# Tuning a nanobody against ribosome-binding factor A

Target, ribosome-binding factor A from Oscillospiraceae: MASTKIERLNEDIKRELISIVSQMKDPRLDCFLTIMRVETAPDLTNAKVHISVLEGDQACEDAIKALKKGQGFIRGELSKRLHIKRSPEFTFVKDEGAAYAQKINEILRNINKNDN

Starting nanobody (VHH): QVQLQESGGGLVQPGGSLRLSCAASGLTFSDASTGWFRQAPGKEREFVAMIYWSGGRIDYADSVKGRFTISRDNGKNTVYLQMDSLKPEDTAVYYCAARYIVPRGGGETYIEYSWGQGTQVTVSS

Co-folded model of the target and the binder:
């Protein structure tokens, strides 16, 4: 029950962040940015946001700086949209999920011998 | 619905030139960030060049600076990539890409990305 509620919150945050970022004017956010996943702490005080920027690592670092600078705006908008008193404090990080997904797929291939 | 159509790919010898074109329907390129990515066999898609909507900024990957030139013709709603001094390492499928903002209702917006089907560029002696 609690994990399902956190999972739903993560998806709600991800969806709203995509929209909020589209409204931010910082030119470092004008890039092929994807929010890969959101991981909210069980006590709801903090959330890690994994981003990927297709232009490359430097563009991703610049986008992270822009998101960090805009955290007050992001949290304020999120609170209004989700009707919560306090948004978690966000930590924006480069997504390492391609390597992680590759590792998981490799484990599954070894078990199933089926690579779809 | 947005559709991007690349053309101009082909086989060329090292040191040669090609000009890629990308035409759009359902999207006005002057309202978008548009440009090119490429993907060689067995490798991840990589950035080549972009004309960004924000301030008209133009950016290139380090590997193509000085050899490739991106441009846009707003009258034809077309983005071009002039590729000069081509090297075997430039062999890849080249994809036109666009980033644009769409309304979501209620005064909200979201970002969409569109990709073309790709055009093959092969640089071989």
């Amino acid at each position: 029950m609690a994990s399902t509620k956190i999972e739903r919150l993560n998806e709600d945050i991800k969806r709203e962040l995509i929209s909020i970022v589209s409204q931010m004017k910082d030119p470092r956010l004008d890039c092929f940015l994807t929010i890969m996943r959101v991981e909210t702490a069980p006590d709801l005080t903090n959330a890690k946001v994994h981003i990927s920027v297709l232009e490359g690592d430097q563009a991703c670092e610049d986008a992270i700086k822009a998101l960090k600078k805009g955290q007050g705006f992001i949290r304020g908008e999120l609170s209004k949209r989700l009707h919560i008193k306090r948004s978690p404090e966000f930590t924006f990080v480069k997504d390492e999920g391609a390597a992680y997904a590759q590792k998981i797929n490799e484990i599954l291939r070894n078990i199933n011998k089926n690579d779809n | 619905q947005v559709q991007l159509q690349e053309s101009g790919g082909g086989l060329v010898q090292p040191g040669g030139s090609l000009r890629l074109s990308c035409a759009a329907s359902g999207l006005t390129f002057s309202d978008a960030s548009t440009g090119w990515f490429r993907q060689a066999p067995g490798k991840e898609r990589e950035f080549v060049a972009m004309i960004y909507w924000s301030g008209g900024r133009i950016d290139y990957a380090d590997s193509v600076k000085g050899r490739f030139t991106i441009s846009r013709d707003n009258g034809k709603n077309t983005v071009y990539l002039q590729m000069d001094s081509l090297k075997p390492e430039d062999t890849a499928v080249y994809y036109c890409a666009a980033r644009y903002i769409v309304p979501r209702g209620g005064g909200e917006t979201y970002i969409e990305y569109s990709w073309g089907q790709g055009t093959q560029v092969t640089v071989s002696s």

The site on the target combined a loop carrying Asp30, Cys31 and Phe32, a neighbouring loop with Leu54 and Glu55, and a helical surface including Ser19, Ser22 and Arg81. The nanobody's CDR1 and CDR2 faced Asp30, its framework residues Phe37 and Trp115 lay against Phe32 and Leu54, and CDR3 stretched from Phe32 to the helices.

All structures and binding effects here were computed, not measured. Numbering is sequential along each chain, with no antibody scheme applied. Each round made changes to the best design so far, called the parent.

## CDR2 and CDR3 at the target loops

Round 1, S54Y+I111H, was expected to leave binding about as it was. In CDR2, Tyr54 still touched target Pro27 but gave up the serine's hydrogen bonds to Asp30, and binder Trp53 and Arg57 lost theirs to that loop. In CDR3, His111 replaced packing on target Ser22 with backbone hydrogen bonds, while Thr109 and Tyr110 reached target Lys25 and Gln23. Gains and losses may have cancelled, and the parent stayed.

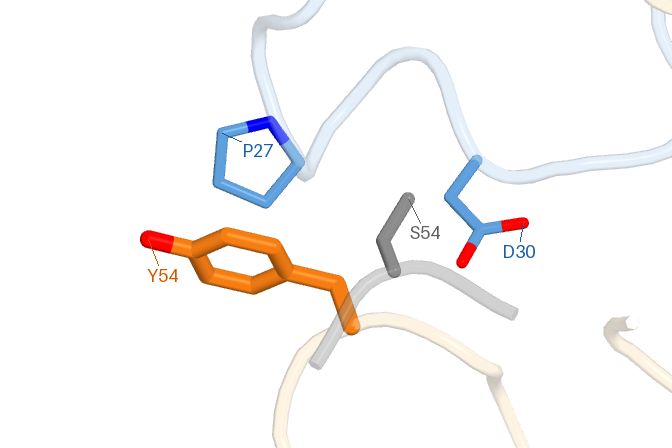
S54Y near target Pro27 and Asp30, with the old side chain in gray, the new one in orange and target residues in blue. Only one of the repeated predictions is pictured each time, with dashes for its possible hydrogen bonds; only those that persist from model to model count as bonds in the text.

Round 2 tried R99F+E108H in CDR3, and the predicted binding outlook was strongly negative. No reliable complex emerged. Arg99 had formed a salt bridge with target Asp30, hydrogen-bonded to the Leu29 and Cys31 backbone, and packed against Phe32. Phenylalanine could supply only the packing. Binder Glu108 had paired with target Arg81, so the variant removed two salt bridges, and neither change could be blamed alone.

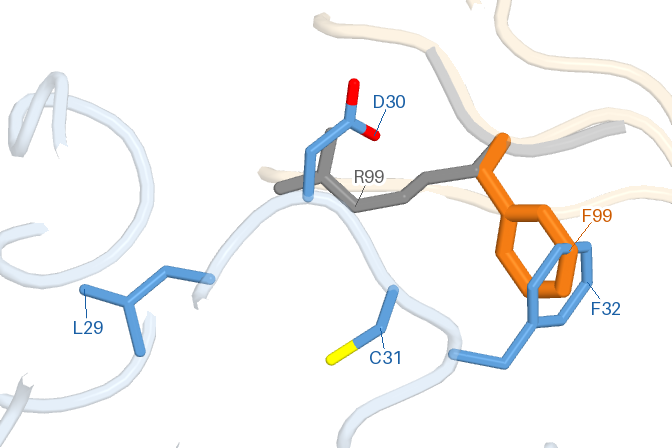
R99F laid onto the parent's pose, beside target Leu29, Asp30, Cys31 and Phe32.

Round 3's A97I+G107Q variant lost heavily to the parent on predicted affinity and could not be placed with confidence. Ala97, at the base of CDR3, sat against target Phe32, where a branched isoleucine may not have fitted. Gly107 only grazed target Gln23, but replacing a glycine can also restrict a loop's shape.

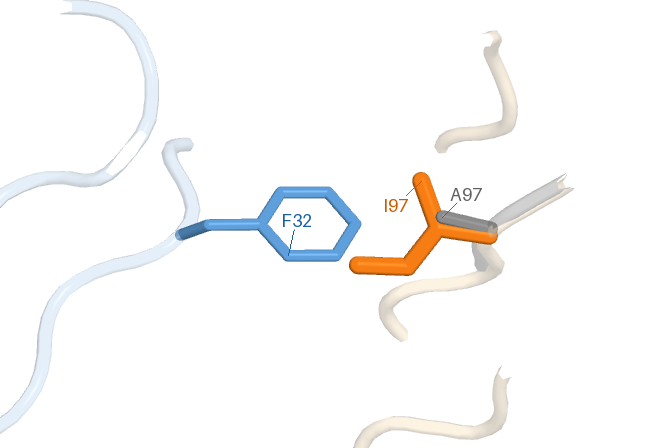
A97I laid onto the parent's pose, next to target Phe32.

In round 4, Y52F was predicted to be highly detrimental to binding, leaving no dependable pose. Tyr52 in CDR2 had packed against target Asp30 and Glu55 and hydrogen-bonded to Glu55. Since only the hydroxyl was removed, that bond probably mattered a great deal: a bare ring offers a nearby carboxylate no hydrogen-bond donor.

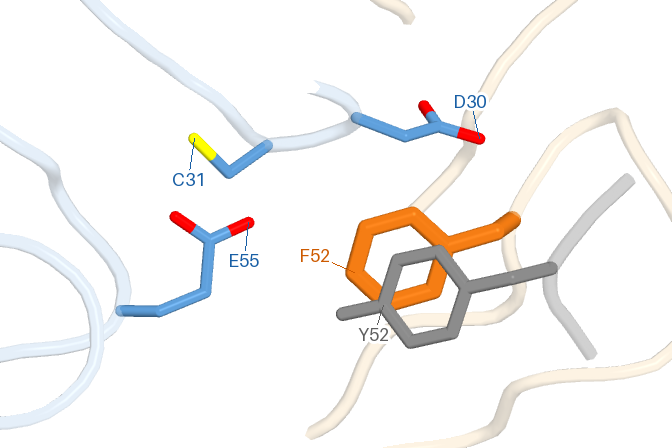
Y52F with target Asp30, Cys31 and Glu55.

## Aromatic positions across the CDRs

Under round 5's F29L, interaction with the target was predicted to be favoured, and this variant became the parent. Neither side chain at this CDR1 position made lasting contact with the target. The one new contact was elsewhere, between Ile101 in CDR3 and target Ser22. Leucine may have let the loops settle differently, but the contacts did not establish how.

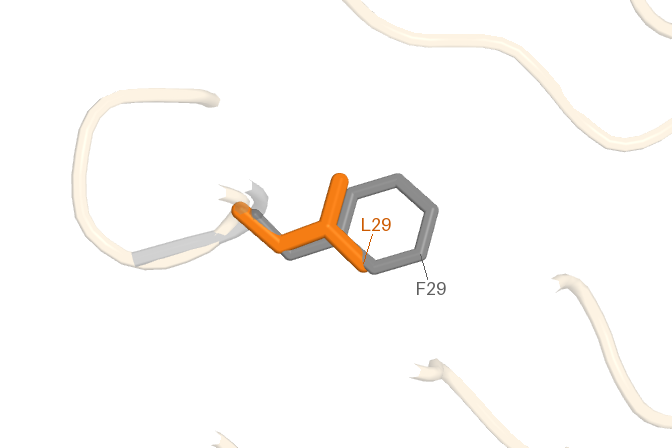
F29L, with no target residue close enough to draw.

When introduced in round 6, Y52W+R104M severely impaired modelled binding, and the complex became uncertain. Arg104 in CDR3 had no consistent target contact in the parent, making position 52 the likelier cause. Tryptophan is bulkier than tyrosine and puts its donor elsewhere, so like phenylalanine it probably could not reproduce the bond to target Glu55.

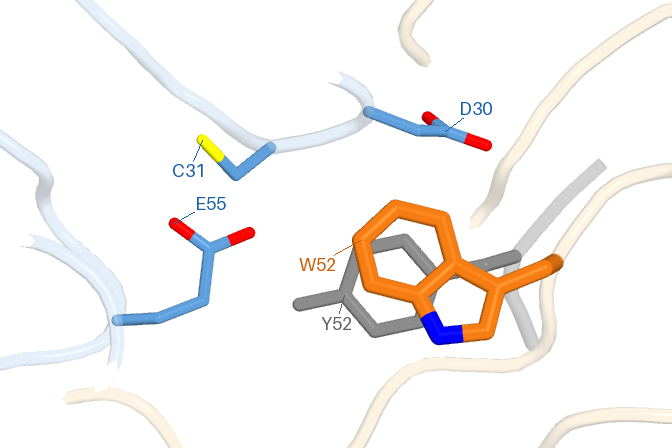
Y52W laid onto the parent's pose, near target Asp30, Cys31 and Glu55.

Round 7, R99I+Y113L, was expected to weaken binding sharply, with no trustworthy pose. Both CDR3 residues had touched target Phe32 and hydrogen-bonded to the surrounding backbone, Tyr113 doing so at Cys31 and Leu33. Two aliphatic side chains could make none of those bonds, nor the salt bridge to target Asp30.

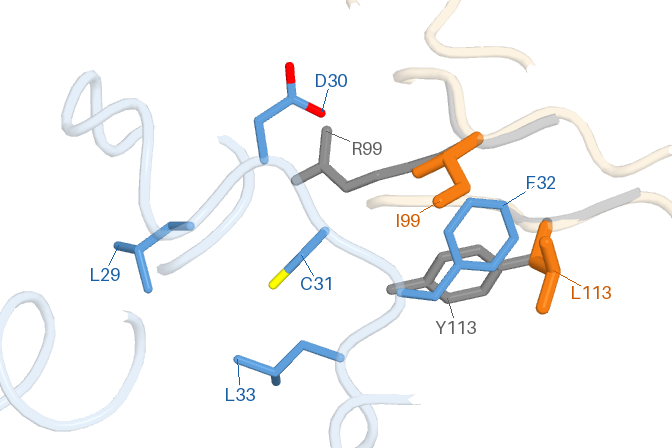
R99I+Y113L laid onto the parent's pose, along target Leu29 to Leu33.

Round 8 tried Y113H, and the predicted outlook was positive. His113 kept the packing on target Phe32 but dropped the tyrosine's hydrogen bonds to the Cys31 and Leu33 backbone, so those were evidently dispensable. A smaller ring may have fitted more comfortably, though the contacts alone did not explain the gain. Y113H joined F29L in the parent.

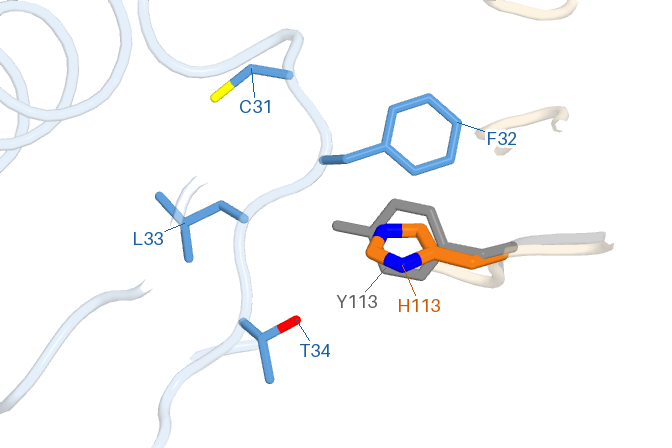
Y113H beside target Cys31, Phe32, Leu33 and Thr34.

## The side chains around target Asp30

Round 9's S33G variant fell far behind the parent on predicted affinity. Ser33 in CDR1 had hydrogen-bonded to target Asp30, whereas glycine made no regular contact, and binder Ser54 also slipped off target Pro27. Losing a donor to the carboxylate, perhaps along with a looser backbone, was the likely cost.

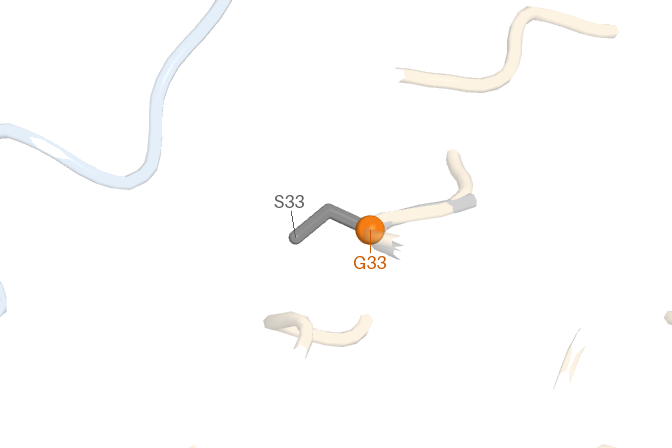
S33G with the old binder laid onto the new pose and no target residue near enough to show.

In round 10, R99N was computed to be very detrimental to binding. Asn99 still packed on target Phe32 and bonded to the Cys31 backbone, but it lost the Asp30 salt bridge, the Leu29 bond and some packing. As a single change, this suggested that polarity was not enough and that the loop needed arginine's reach and positive charge.

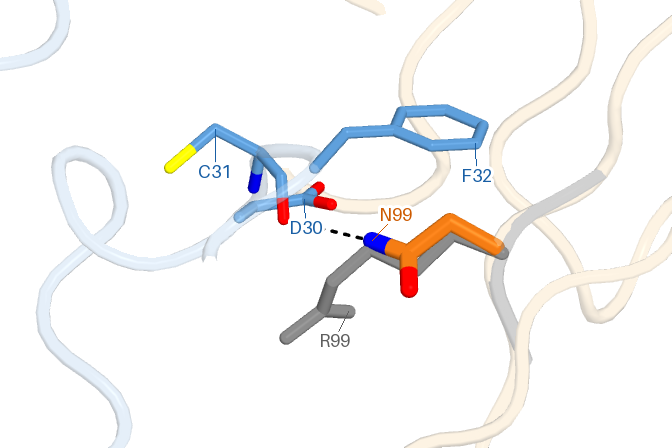
R99N near target Asp30, Cys31 and Phe32, with the old binder laid onto the new pose.

Under S33H in round 11, interaction was predicted to be strongly disfavoured, and no convincing complex formed. Histidine can donate a hydrogen bond, but its ring probably could not do so from the space serine had occupied beside target Asp30. Together with the glycine result, this pointed to a position needing a donor that is also small.

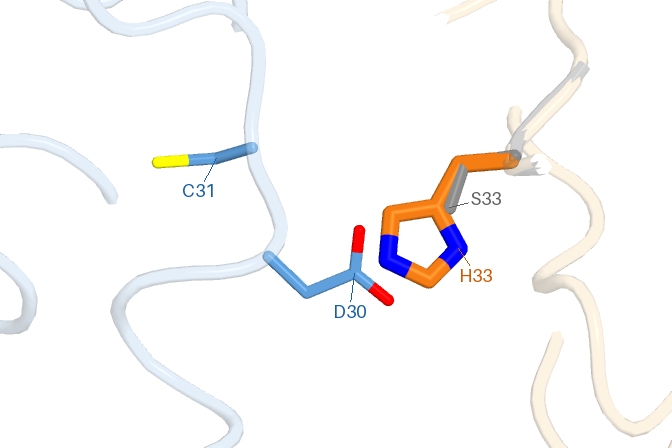
S33H laid onto the parent's pose, next to target Asp30 and Cys31.

Introducing A97V+R99F in round 12 greatly impaired predicted binding, again without a reliable pose. Both positions had packed on target Phe32, and the extra hydrophobic bulk apparently could not replace Arg99's polar bonds. Valine may have added crowding, but the loss of arginine could account for the result by itself.

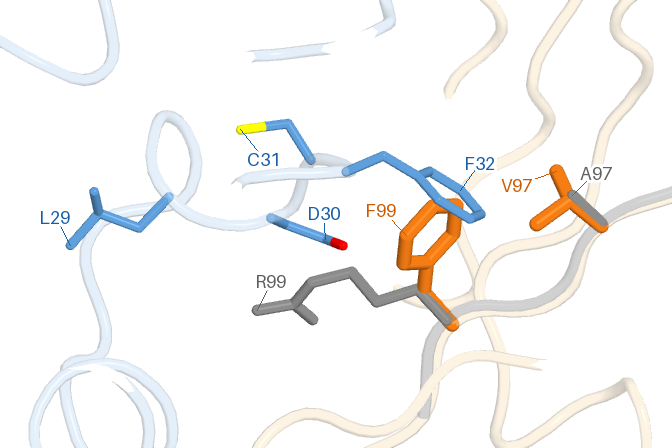
A97V+R99F laid onto the parent's pose, with target Leu29, Asp30, Cys31 and Phe32.

Round 13, R57F, was expected to leave binding roughly unchanged, and the parent was kept. Arg57 in CDR2 had hydrogen-bonded to the backbone of target Asp30, while Phe57 made no persistent contact. Unlike Arg99, this arginine had no salt bridge with the carboxylate, which may be why it could be spared.

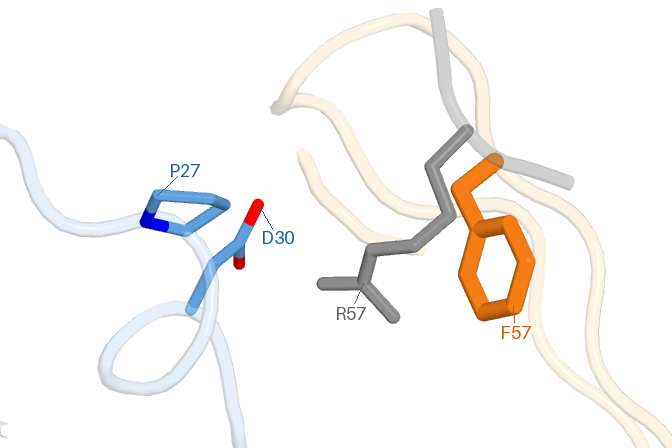
R57F near target Pro27 and Asp30.

Round 14 tried S54A+I101V, and the predicted outlook was strongly negative. Val101 still packed on target Ser22. Ala54 kept a backbone bond to target Asp30 but lost the hydroxyl bond and the packing on Pro27 and Asp30, and binder Trp53 and Arg57 let go of Asp30 too. Round 1 had tolerated similar losses, possibly because it added contacts elsewhere. Nothing compensated here, although the shorter valine may have shared the blame.

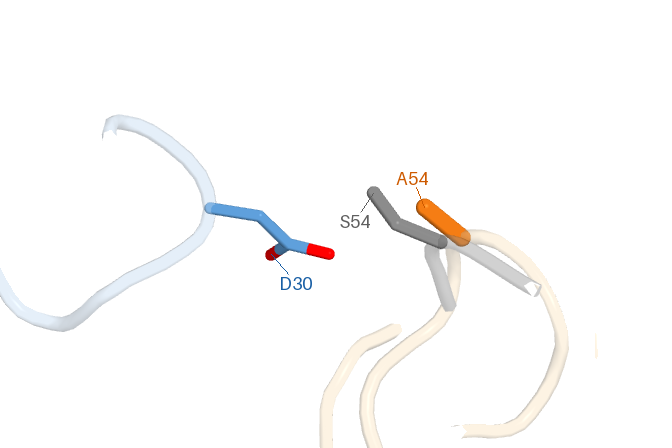
S54A beside target Asp30, with the old binder laid onto the new pose.

Round 15's R99G variant lost badly to the parent on predicted affinity and had no credible pose. Glycine removed the whole side chain that had linked CDR3 to target Leu29 through Phe32. Large, small, polar and nonpolar replacements had now all fared poorly, consistent with a specific need for arginine's charged, hydrogen-bonding tip.

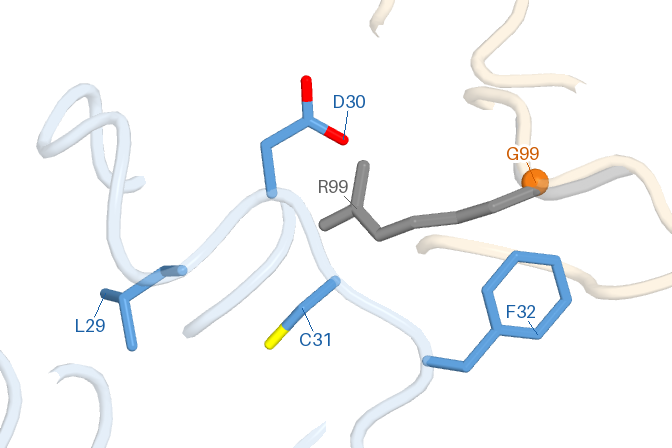
R99G laid onto the parent's pose, facing target Leu29 to Phe32.

## CDR2's backbone and the helical surface

In round 16, W53F+E108Y was predicted to be beneficial for binding, and both changes entered the parent. Phe53 in CDR2 kept the backbone bond to target Asp30, which needs no particular side chain. In the preceding parent, Glu108 had sat near the like-charged target Glu16 and no longer showed its early salt bridge to Arg81. Tyr108 removed that repulsion and packed on Arg81, whose flat guanidinium suits an aromatic neighbour. This was the more visible explanation, but neither change was tested alone.

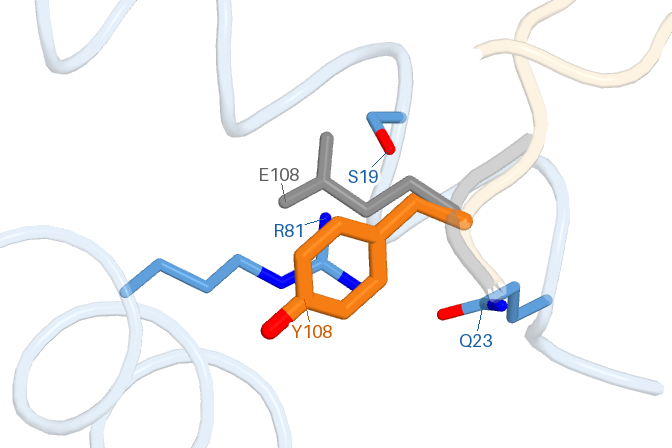
E108Y near target Ser19, Gln23 and Arg81, with the old binder laid onto the new pose.

Under round 17's Y108F, interaction was predicted to be essentially unaffected, so tyrosine stayed. Phe108 packed on target Arg81 just as Tyr108 had. The ring seemed to be the useful part here, in contrast to binder position 52, where removing the same hydroxyl had been costly.

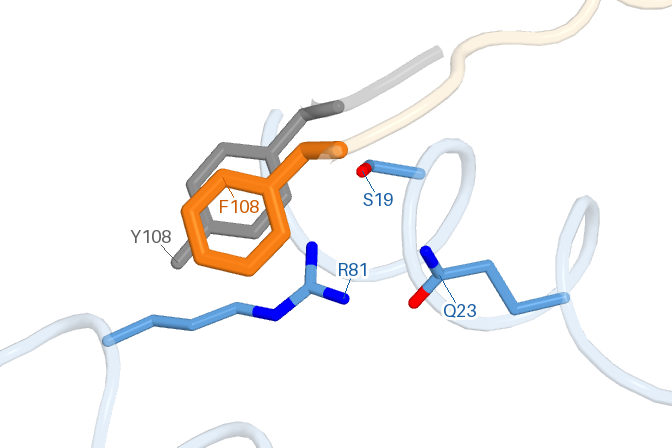
Y108F with target Ser19, Gln23 and Arg81.

When introduced in round 18, I101E severely impaired modelled binding. Glu101 traded packing on target Ser22 for a salt bridge with Lys25. Meanwhile binder Thr109 lost its hydrogen bonds to target Ser19 and Ser22, and binder Arg104 moved away from the like-charged target Arg15. The new ion pair and the eased repulsion apparently did not pay for unseating CDR3 from the helix.

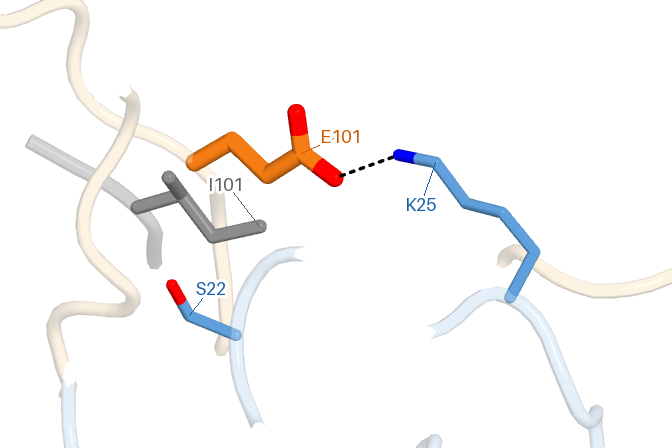
I101E beside target Ser22 and Lys25.

## The interface as a whole

The best design was the round 16 variant, carrying F29L+W53F+E108Y+Y113H. It had a confidently modelled interface and was predicted to bind far better than the starting nanobody.

Its sequence: QVQLQESGGGLVQPGGSLRLSCAASGLTLSDASTGWFRQAPGKEREFVAMIYFSGGRIDYADSVKGRFTISRDNGKNTVYLQMDSLKPEDTAVYYCAARYIVPRGGGYTYIEHSWGQGTQVTVSS

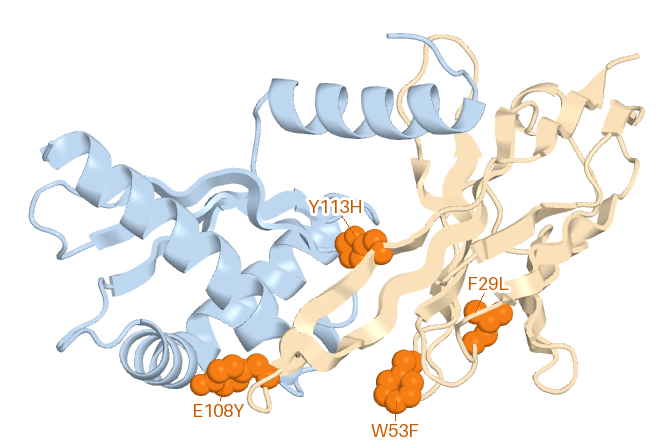
The final complex, with the target in pale blue, the binder in pale orange and the side chains that differ from the start as orange spheres.

The predictions favoured a precise polar network around target Asp30 and Glu55: arginine at binder position 99, a small serine donor at 33, and tyrosine with its hydroxyl at 52. Ser54 also looked worth keeping unless other contacts made up for it, while Arg57 was replaceable.

Around target Phe32 and Leu54, the favoured design kept nonpolar packing from binder Phe37, Met50 and Trp115, none of which was varied. Histidine was preferred to tyrosine at 113. Alanine remained the safest choice at 97, though larger residues were tried only alongside other changes.

Along the helices, the predictions favoured an uncharged aromatic at binder position 108 against target Arg81, a hydrophobic residue at 101 against Ser22, and intact hydrogen bonds from binder Thr109. Away from the contact surface, they preferred leucine to phenylalanine at binder position 29. They argued against removing or enlarging the donors at 33 and 52, replacing Arg99, or gaining a salt bridge at the expense of CDR3's fit along the helix.